# Designing a minibinder against FliJ

The target is the bacterial flagellar protein FliJ.

Target sequence: MAIANYQEKLLFYTQQKSQISMKLSDIQMKQLSASKSTATKQQEYNAKLSALYYDEDYGYGTDEYSEMLLQLQNEHEFEMANLNSWESQLDIEKENLENQLNEIQSYETTWQKILQANIKNDFSYGGVGGGK

Starting binder sequence: SKKLKKKPEKLKALIELLKQKLKENRKINKKFKKKHAKLQKAVEEVLSSSSSSSSEIEKLEKEIEAQHAKDQKEIAKIIRENNKAIKEELKKLQ

Predicted complex (target, then binder):
């Protein structure tokens, strides 16, 4: 295979790596957004707990308090489970992209070694090539 | 608020599926890393030998291309199967 063909293969792998790196950056931005949403929902939950505790009609000491508290806890648990699901889906997409990137890098390394060997051999053809 | 009490057991099942798929993907990635290391060693042995013919090098190049195509098909199949399983589990939440 001619040296130009090896260089074409390596350029192709470089272009694929760049595309995957862009997708990984998008995932990292979404992961940051998920972390911010988790923090925001925790803050909102804490505020709702405090507002309920001091509520004039349903606050601590009323007959309705424990039922209202259970509703807030169930709503929060559901919201956290949704965020956990979203974070897990992002982790899988990231792992899929990392697997593809690793695959491309592994074969790029292999072709780089073949290219280097062919450059060395071509340089040797016009001289004393029997010296290893 | 009643709509917020959607089946938390189904959400837990989805999260466990996603964790399982992530663990499987990591195992597959390790398998590919080992396979490629063996290929790189075989390539280095052929390239370092002064007795290697252009026919032997061409055979090695065809093997590398075939293995890469096979690996790409396997990775695509795993992604497709994972996406199908996740999509089916998501339908249960509706």
């Amino acid at each position: 295979m001619a040296i130009a063909n090896y260089q074409e293969k390596l350029l192709f792998y470089t272009q694929q790596k760049s595309q995957i790196s862009m997708k990984l950056s998008d995932i990292q931005m979404k992961q940051l957004s998920a972390s911010k949403s988790t923090a925001t929902k925790q803050q909102e939950y804490n505020a709702k707990l405090s507002a309920l505790y001091y509520d004039e009609d349903y606050g601590y000491g009323t007959d309705e308090y424990s039922e209202m508290l259970l509703q807030l806890q169930n709503e929060h648990e559901f919201e956290m489970a949704n965020l956990n699901s979203w974070e897990s889906q992002l982790d899988i997409e990231k792992e899929n992209l990392e697997n593809q990137l690793n695959e491309i890098q592994s074969y790029e390394t292999t072709w780089q070694k073949i290219l280097q060997a062919n450059i060395k051999n071509d340089f040797s053809y016009g001289g004393v090539g029997g010296g290893k | 608020s009643k709509k917020l009490k959607k089946k938390p057991e189904k959400l837990k099942a989805l999260i466990e599926l996603l964790k399982q798929k992530l663990k499987e993907n990591r195992k597959i990635n390790k398998k590919f890393k080992k396979k490629h290391a063996k290929l790189q060693k075989a390539v280095e042995e052929v390239l370092s030998s002064s007795s290697s013919s252009s026919s032997e090098i061409e055979k090695l190049e065809k093997e590398i291309e075939a293995q890469h195509a096979k690996d790409q098909k396997e990775i695509a199949k795993i992604i497709r199967e994972n996406n199908k399983a996740i999509k089916e589990e998501l339908k249960k939440l509706q």

All structures and effects described here came from computational prediction, and none was confirmed by experiment.

## R26H/H36T/E44Q/I75S

Swapping these four binder residues together was predicted to weaken binding. In the starting design, R26 and E44 of helix 1 formed salt bridges with target E95 and K113. Binder H36 hydrogen-bonded to target T110 and the S106 backbone, and I75 of helix 2 lay against target E103.

The variant could not be placed reliably on the target, so its contacts were unknown. Losing charge pairs while shortening other interface side chains may have been too much, but no single swap could be blamed. The starting design remained the running best.

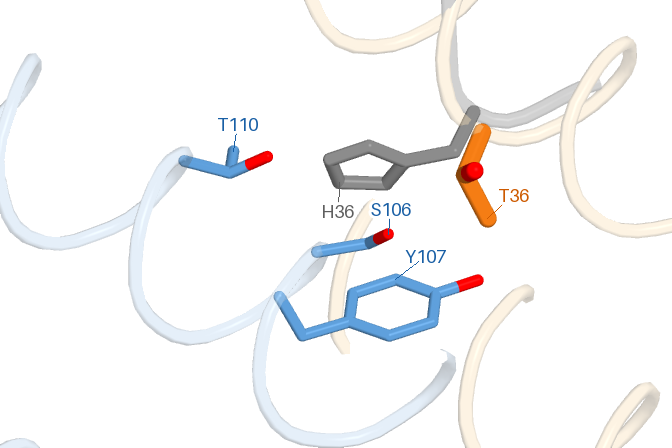
H36T is shown near target S106, Y107 and T110, with the old side chain gray, the new one orange and the target's residues blue. Here and below, any dashes link polar atoms that lie close in one sampled model; the description keeps to bonds found in a majority of the models.

## N29G

With N29G in helix 1, predicted affinity was much higher. The asparagine had hydrogen-bonded to target N99 and N102, whereas glycine only grazed N99. Meanwhile, the backbone of binder N25 gained a hydrogen bond to target N99.

Glycine usually destabilizes a helix, but removing the side chain here may have let the backbone settle closer to the target. A residue can make hydrogen bonds and still stand in the way of a better fit. This variant became the running best.

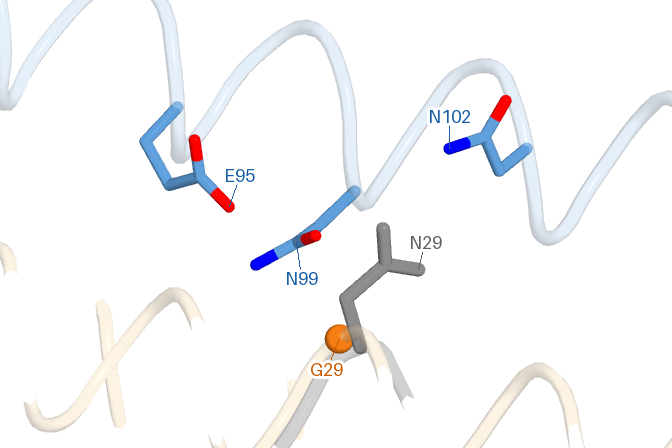
N29G is shown with target E95, N99 and N102.

## L4P/L47Q/E61Q/E65F

This variant was predicted to bind far more weakly, and it sat differently on the target. In helix 1, position 4 had no stable contact before or after, while L47 had rested on target K113, I114 and A117 and its replacement hydrogen-bonded to T110. In helix 2, Q61 hydrogen-bonded to target W111 where E61 had bonded to Y6. Binder F65 lay against target F12, Y13 and Q16, without the old salt bridge to K9.

The new contacts evidently did not compensate for the old arrangement, although the swaps could not be judged separately. None was kept.

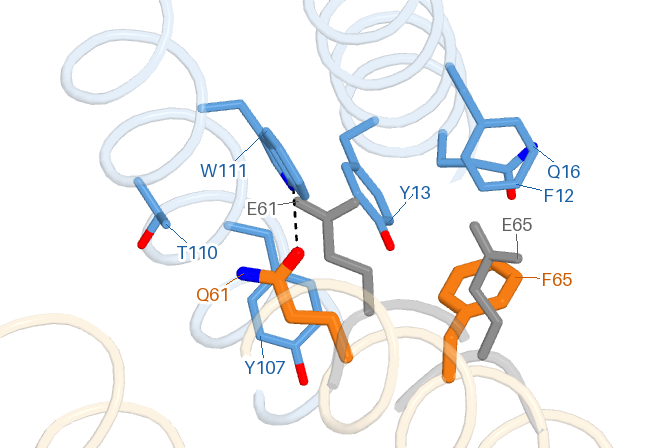
E61Q and E65F are shown with target F12, Y13, Q16, Y107, T110 and W111, with the old binder laid onto the new pose.

## K21W

Predicted affinity was lower with K21W. Both lysine and tryptophan at this helix 1 position only brushed target I92, so the large ring added no useful packing. Binder D71 also lost its packing against target Y107, though the local contacts did not explain that distant change. Lysine stayed.

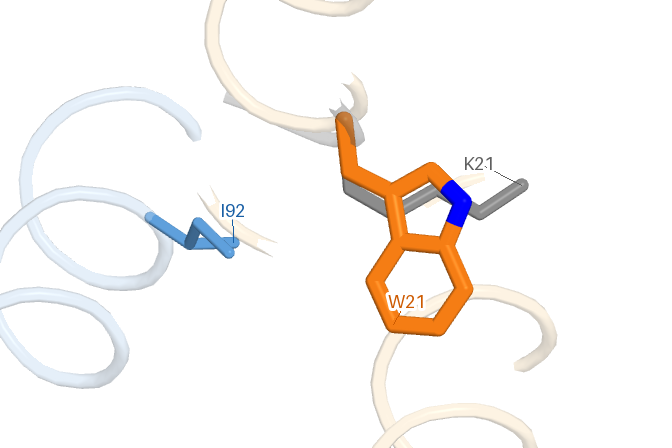
K21W is shown beside target I92.

## E61K

The charge reversal E61K in helix 2 was predicted to be tolerated, with little change in binding. Like glutamate, lysine hydrogen-bonded to target Y6 and lay against Y6 and W111, although it lost contact with M1. A long side chain with a polar tip therefore seemed to matter more than the sign of its charge. The running best kept E61.

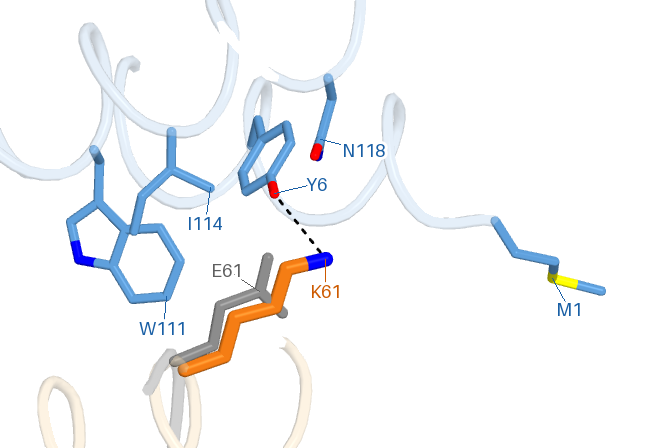
E61K is shown with target M1, Y6, W111, I114 and N118.

## I79N

I79N in helix 2 was predicted to be damaging. Isoleucine had packed against target N96, and asparagine replaced that packing with a hydrogen bond. A polar group must give up water to make such a bond, so the exchange may have returned less than the nonpolar contact had. The swap was dropped.

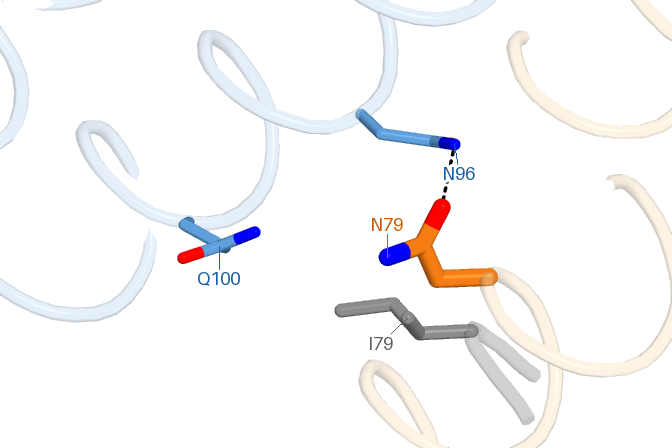
I79N is shown with target N96 and Q100.

## L18Q

L18Q in helix 1 was predicted to strengthen binding. Leucine had lain against target S85, S88, Q89 and I92. Glutamine preserved the packing on S88 and I92 while hydrogen-bonding to Q89 and to both the side chain and backbone of S85. Elsewhere, binder E61 lost contact with target M1.

Unlike N79, this amide added hydrogen bonds while retaining packing, which probably suited a largely polar patch. The variant became the running best.

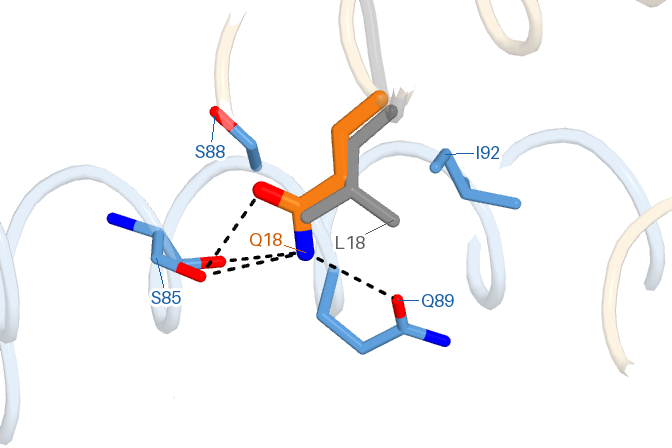
L18Q is shown with target S85, S88, Q89 and I92.

## V43Q/L47Y/I64A/I86F

Together, these swaps were predicted to weaken binding severely. In helix 1, V43 had contacted target T110, and L47 had covered K113, I114 and A117. In helix 2, I64 had nestled against target Y107, T110 and W111, while I86 was only marginally near Q89 and I92.

No dependable binding arrangement emerged. Changing the size or polarity of the aliphatic residues around target T110 and I114 may have spoiled their joint fit, but individual effects were unresolved. The running best was unchanged.

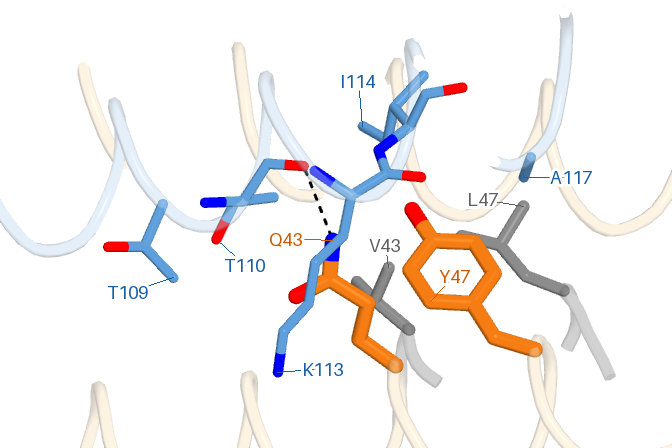
L47Y and V43Q are shown with target T109, T110, K113, I114 and A117.

## H68I

Predicted affinity was far lower with H68I in helix 2. Histidine had hydrogen-bonded to target Y13 and packed against Y13, E103 and Y107. Isoleucine contacted only Y107 and W111. Binder L39 and I64 also came off target Y107, and binder H36 lost a hydrogen bond to S106. New contacts from binder F32 to target E103 and binder I75 to target Q100 did not make up the difference.

A branched side chain was probably a poor substitute for a flat ring between the target's tyrosines. Histidine was retained.

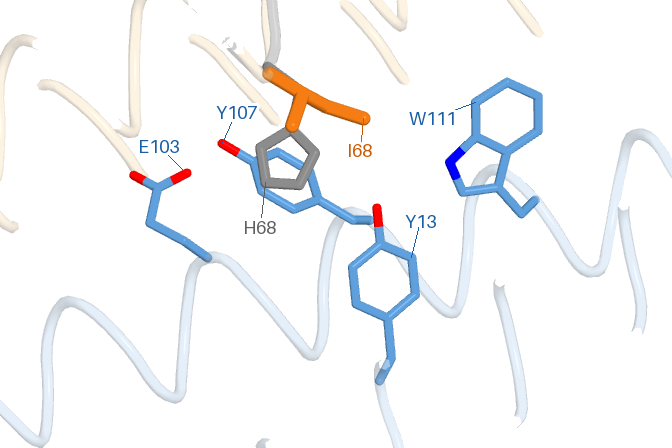
H68I is shown with target Y13, E103, Y107 and W111.

## Q72M

On its own, Q72M in helix 2 was predicted to be highly damaging. Neither side chain made more than glancing contact with target E103. Binder F32 gained packing on E103, but binder H36 lost a hydrogen bond to target S106, and binder E44 lost packing on K113.

Methionine apparently found no useful surface in this setting, although the contacts did not explain the size of the drop. It was not adopted.

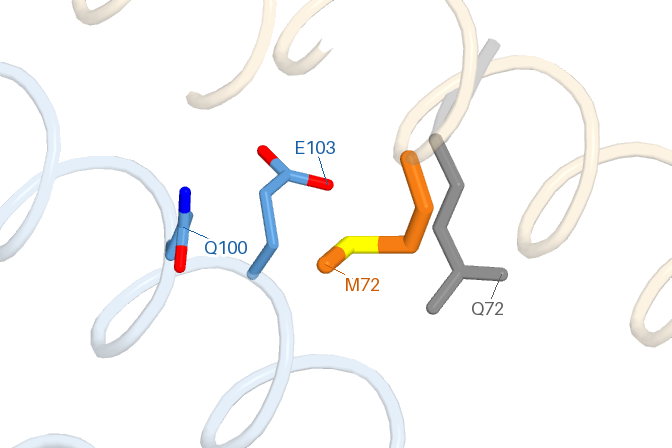
Q72M is shown with target Q100 and E103.

## R26K/F32L/Q40D/E44D

This helix 1 variant was predicted to bind more tightly. Binder Q40 had hydrogen-bonded to the target S106 backbone, whereas D40 bonded to T110 and formed a salt bridge with K113. Binder D44 preserved the existing bridge to K113. Binder K26 still lay against target E95 but lacked arginine's salt bridge, and L32 had no stable contact where phenylalanine had grazed E103.

Binder H36 also left target E103 and shifted its hydrogen bonding to T110 and the S106 backbone, while binder Q67 gained a bond to Y107. Placing acidic residues a helical turn apart around a target lysine plausibly helped, though that was not isolated. All four swaps entered the running best.

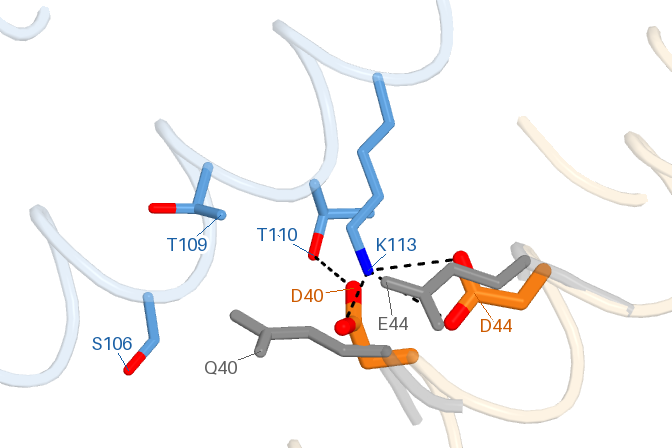
Q40D and E44D are shown with target S106, T109, T110 and K113.

## I15V

Predicted affinity was essentially unchanged by I15V in helix 1. Valine lay against target N84 and S85 just as isoleucine had, suggesting that the extra carbon contributed little. The running best kept isoleucine.

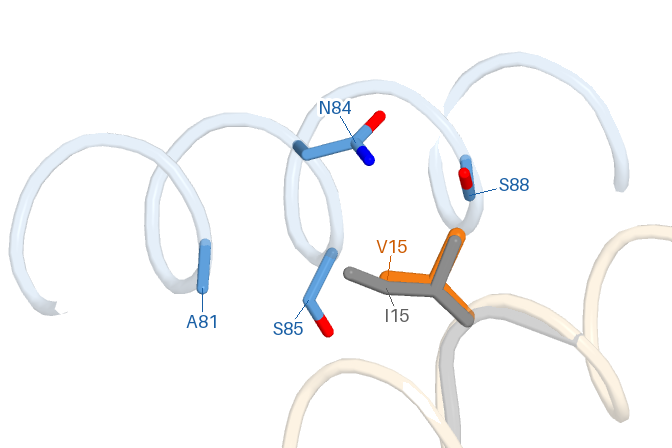
I15V is shown with target A81, N84, S85 and S88.

## L39M

L39M in helix 1 was predicted to be neutral. Methionine packed against target Y107, which leucine had only skimmed. The closer contact may have been offset by the cost of restraining a more flexible side chain. Leucine stayed.

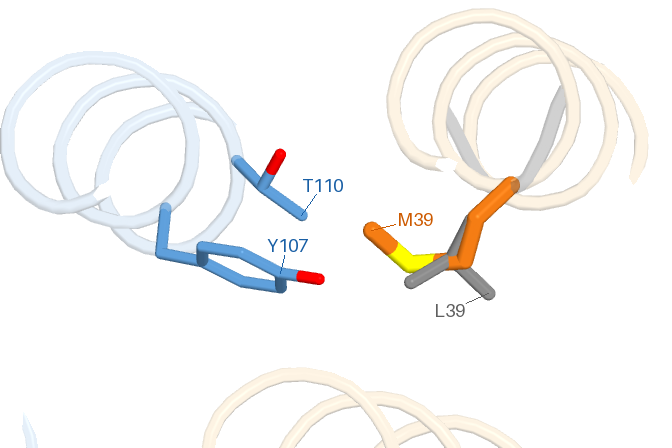
L39M is shown with target Y107 and T110.

## K21P

K21P was predicted to weaken binding sharply. Proline packed on target I92 more closely than lysine had, and binder N25 gained contact with target E95. However, binder Q18 lost its hydrogen bond to target Q89, and binder H68 lost its bond to Y13.

Proline lacks the backbone hydrogen that sustains a helix, so it probably distorted helix 1 and disturbed contacts beyond its own position. The swap was discarded.

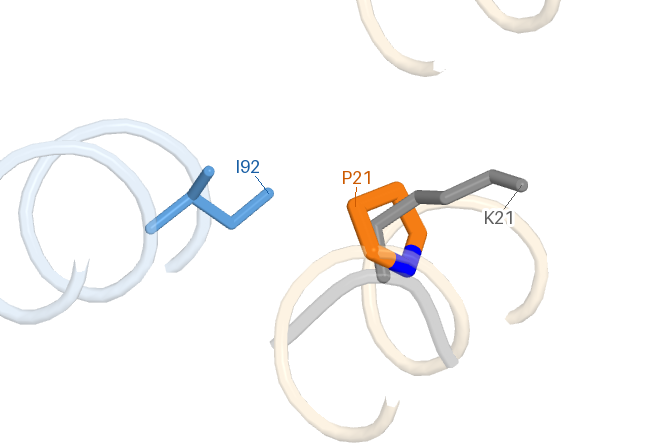
K21P is shown beside target I92.

## P8V/L11F/H68F/Q72M

This combination was predicted to be advantageous. In helix 1, V8 packed on target E77 and F78, where proline had hardly reached E77. Binder F11 kept leucine's contacts with target F78, A81 and N82 and extended to S85. Binder L4 also settled against target N74, E75 and F78.

In helix 2, F68 gave up histidine's hydrogen bonds to target Y13 and E103 but packed against Y13, I104 and Y107. Binder M72 now reached target Q100 and I104, while binder I64 lost contact with T110.

Phenylalanine preserved the ring that H68I had removed, suggesting that shape mattered more than hydrogen bonding there. Q72M had been predicted to be highly damaging alone, so its effect either depended on its surroundings or was outweighed. No swap could take sole credit, and all four joined the running best.

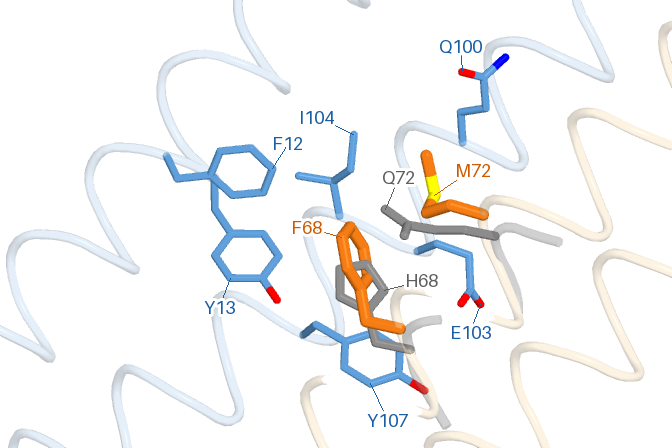
H68F and Q72M are shown with target F12, Y13, Q100, E103, I104 and Y107.

## K21I

K21I was predicted to be tolerated, without a clear gain. Isoleucine packed against target I92, which lysine had only brushed. Since neither isoleucine nor proline gained anything overall by reaching I92, that contact appeared to offer little from this position. Lysine was kept.

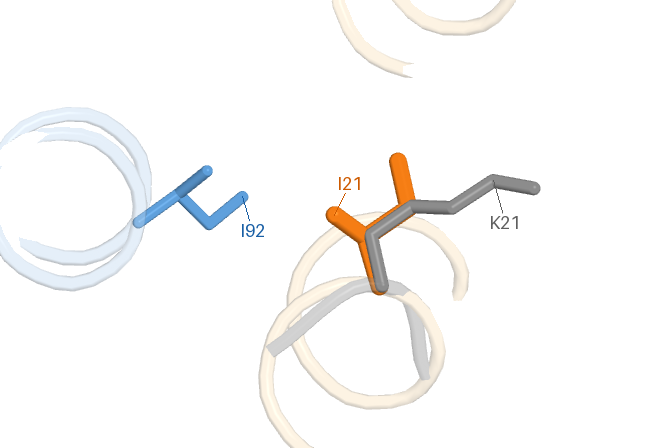
K21I is shown beside target I92.

## F11L/I15V/H36A/M72E

Predicted affinity stayed about level with these four swaps. Binder L11 lost phenylalanine's reach to target S85, and V15 kept the contacts with N84 and S85. Binder A36 still touched target Y107 but lost histidine's hydrogen bonds to S106 and T110. Binder E72 only skirted target E103 and I104, where methionine had packed on Q100 and I104.

Elsewhere, binder D44, I64 and F68 gained packing on target K113, T110 and F12, respectively, while binder L39 came off Y107 and I75 off N99. Gains may have balanced losses, but F11, H36 and M72 did not appear indispensable. The running best stood.

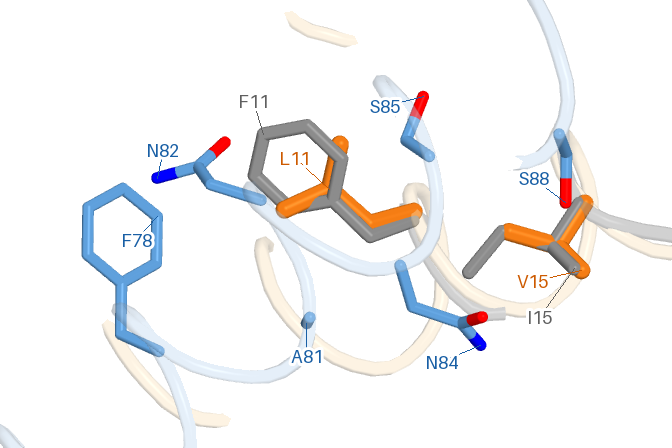
F11L and I15V are shown with target F78, A81, N82, N84, S85 and S88.

## The resulting design

The best design overall carried P8V/L11F/L18Q/R26K/N29G/F32L/Q40D/E44D/H68F/Q72M. It was predicted to bind far more tightly than the starting design, and its interface was modelled with confidence.

Final binder sequence: SKKLKKKVEKFKALIELQKQKLKENKKIGKKLKKKHAKLDKAVDEVLSSSSSSSSEIEKLEKEIEAQFAKDMKEIAKIIRENNKAIKEELKKLQ

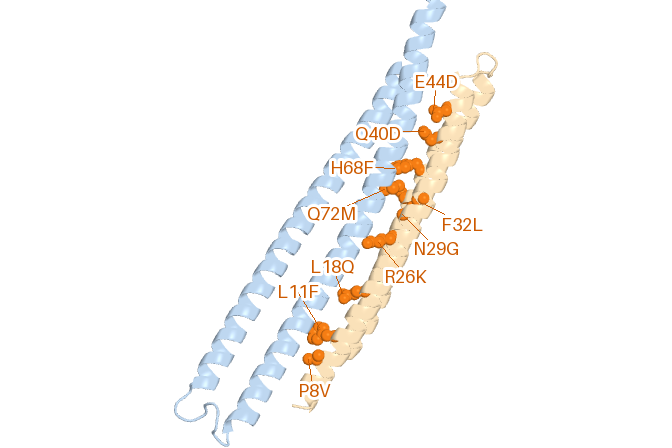
The whole final complex is shown with the target pale blue, the binder pale orange and the side chains that differ from the start as orange spheres.

## What FliJ wants from a binder

Along helix 1, the predictions favored nonpolar residues at binder positions 4, 8 and 11 around target F78, and isoleucine or valine at 15. The clearest single gains came from glutamine at 18, bonding to target S85 and Q89, and glycine at 29, leaving room near N99. Acidic residues at binder 40 and 44 paired with target K113, although they were favored only as part of a group.

Helix 2 met the target's aromatic residues. The predictions favored a ring at binder 68 between target Y13 and Y107, a long polar side chain at 61 beside Y6, and isoleucine over asparagine at 79 against N96. The best design also retained aliphatic residues at 43, 47 and 64 around target Y107, T110, W111 and I114, and the salt bridge from binder E65 to target K9.

The predictions disfavored proline or tryptophan at binder 21, isoleucine at 68, and methionine at 72 introduced alone. Both variants that replaced L47 alongside other swaps also fared badly. Overall, the predictions favored changes that preserved the fit of both helices, and an added contact was not enough by itself.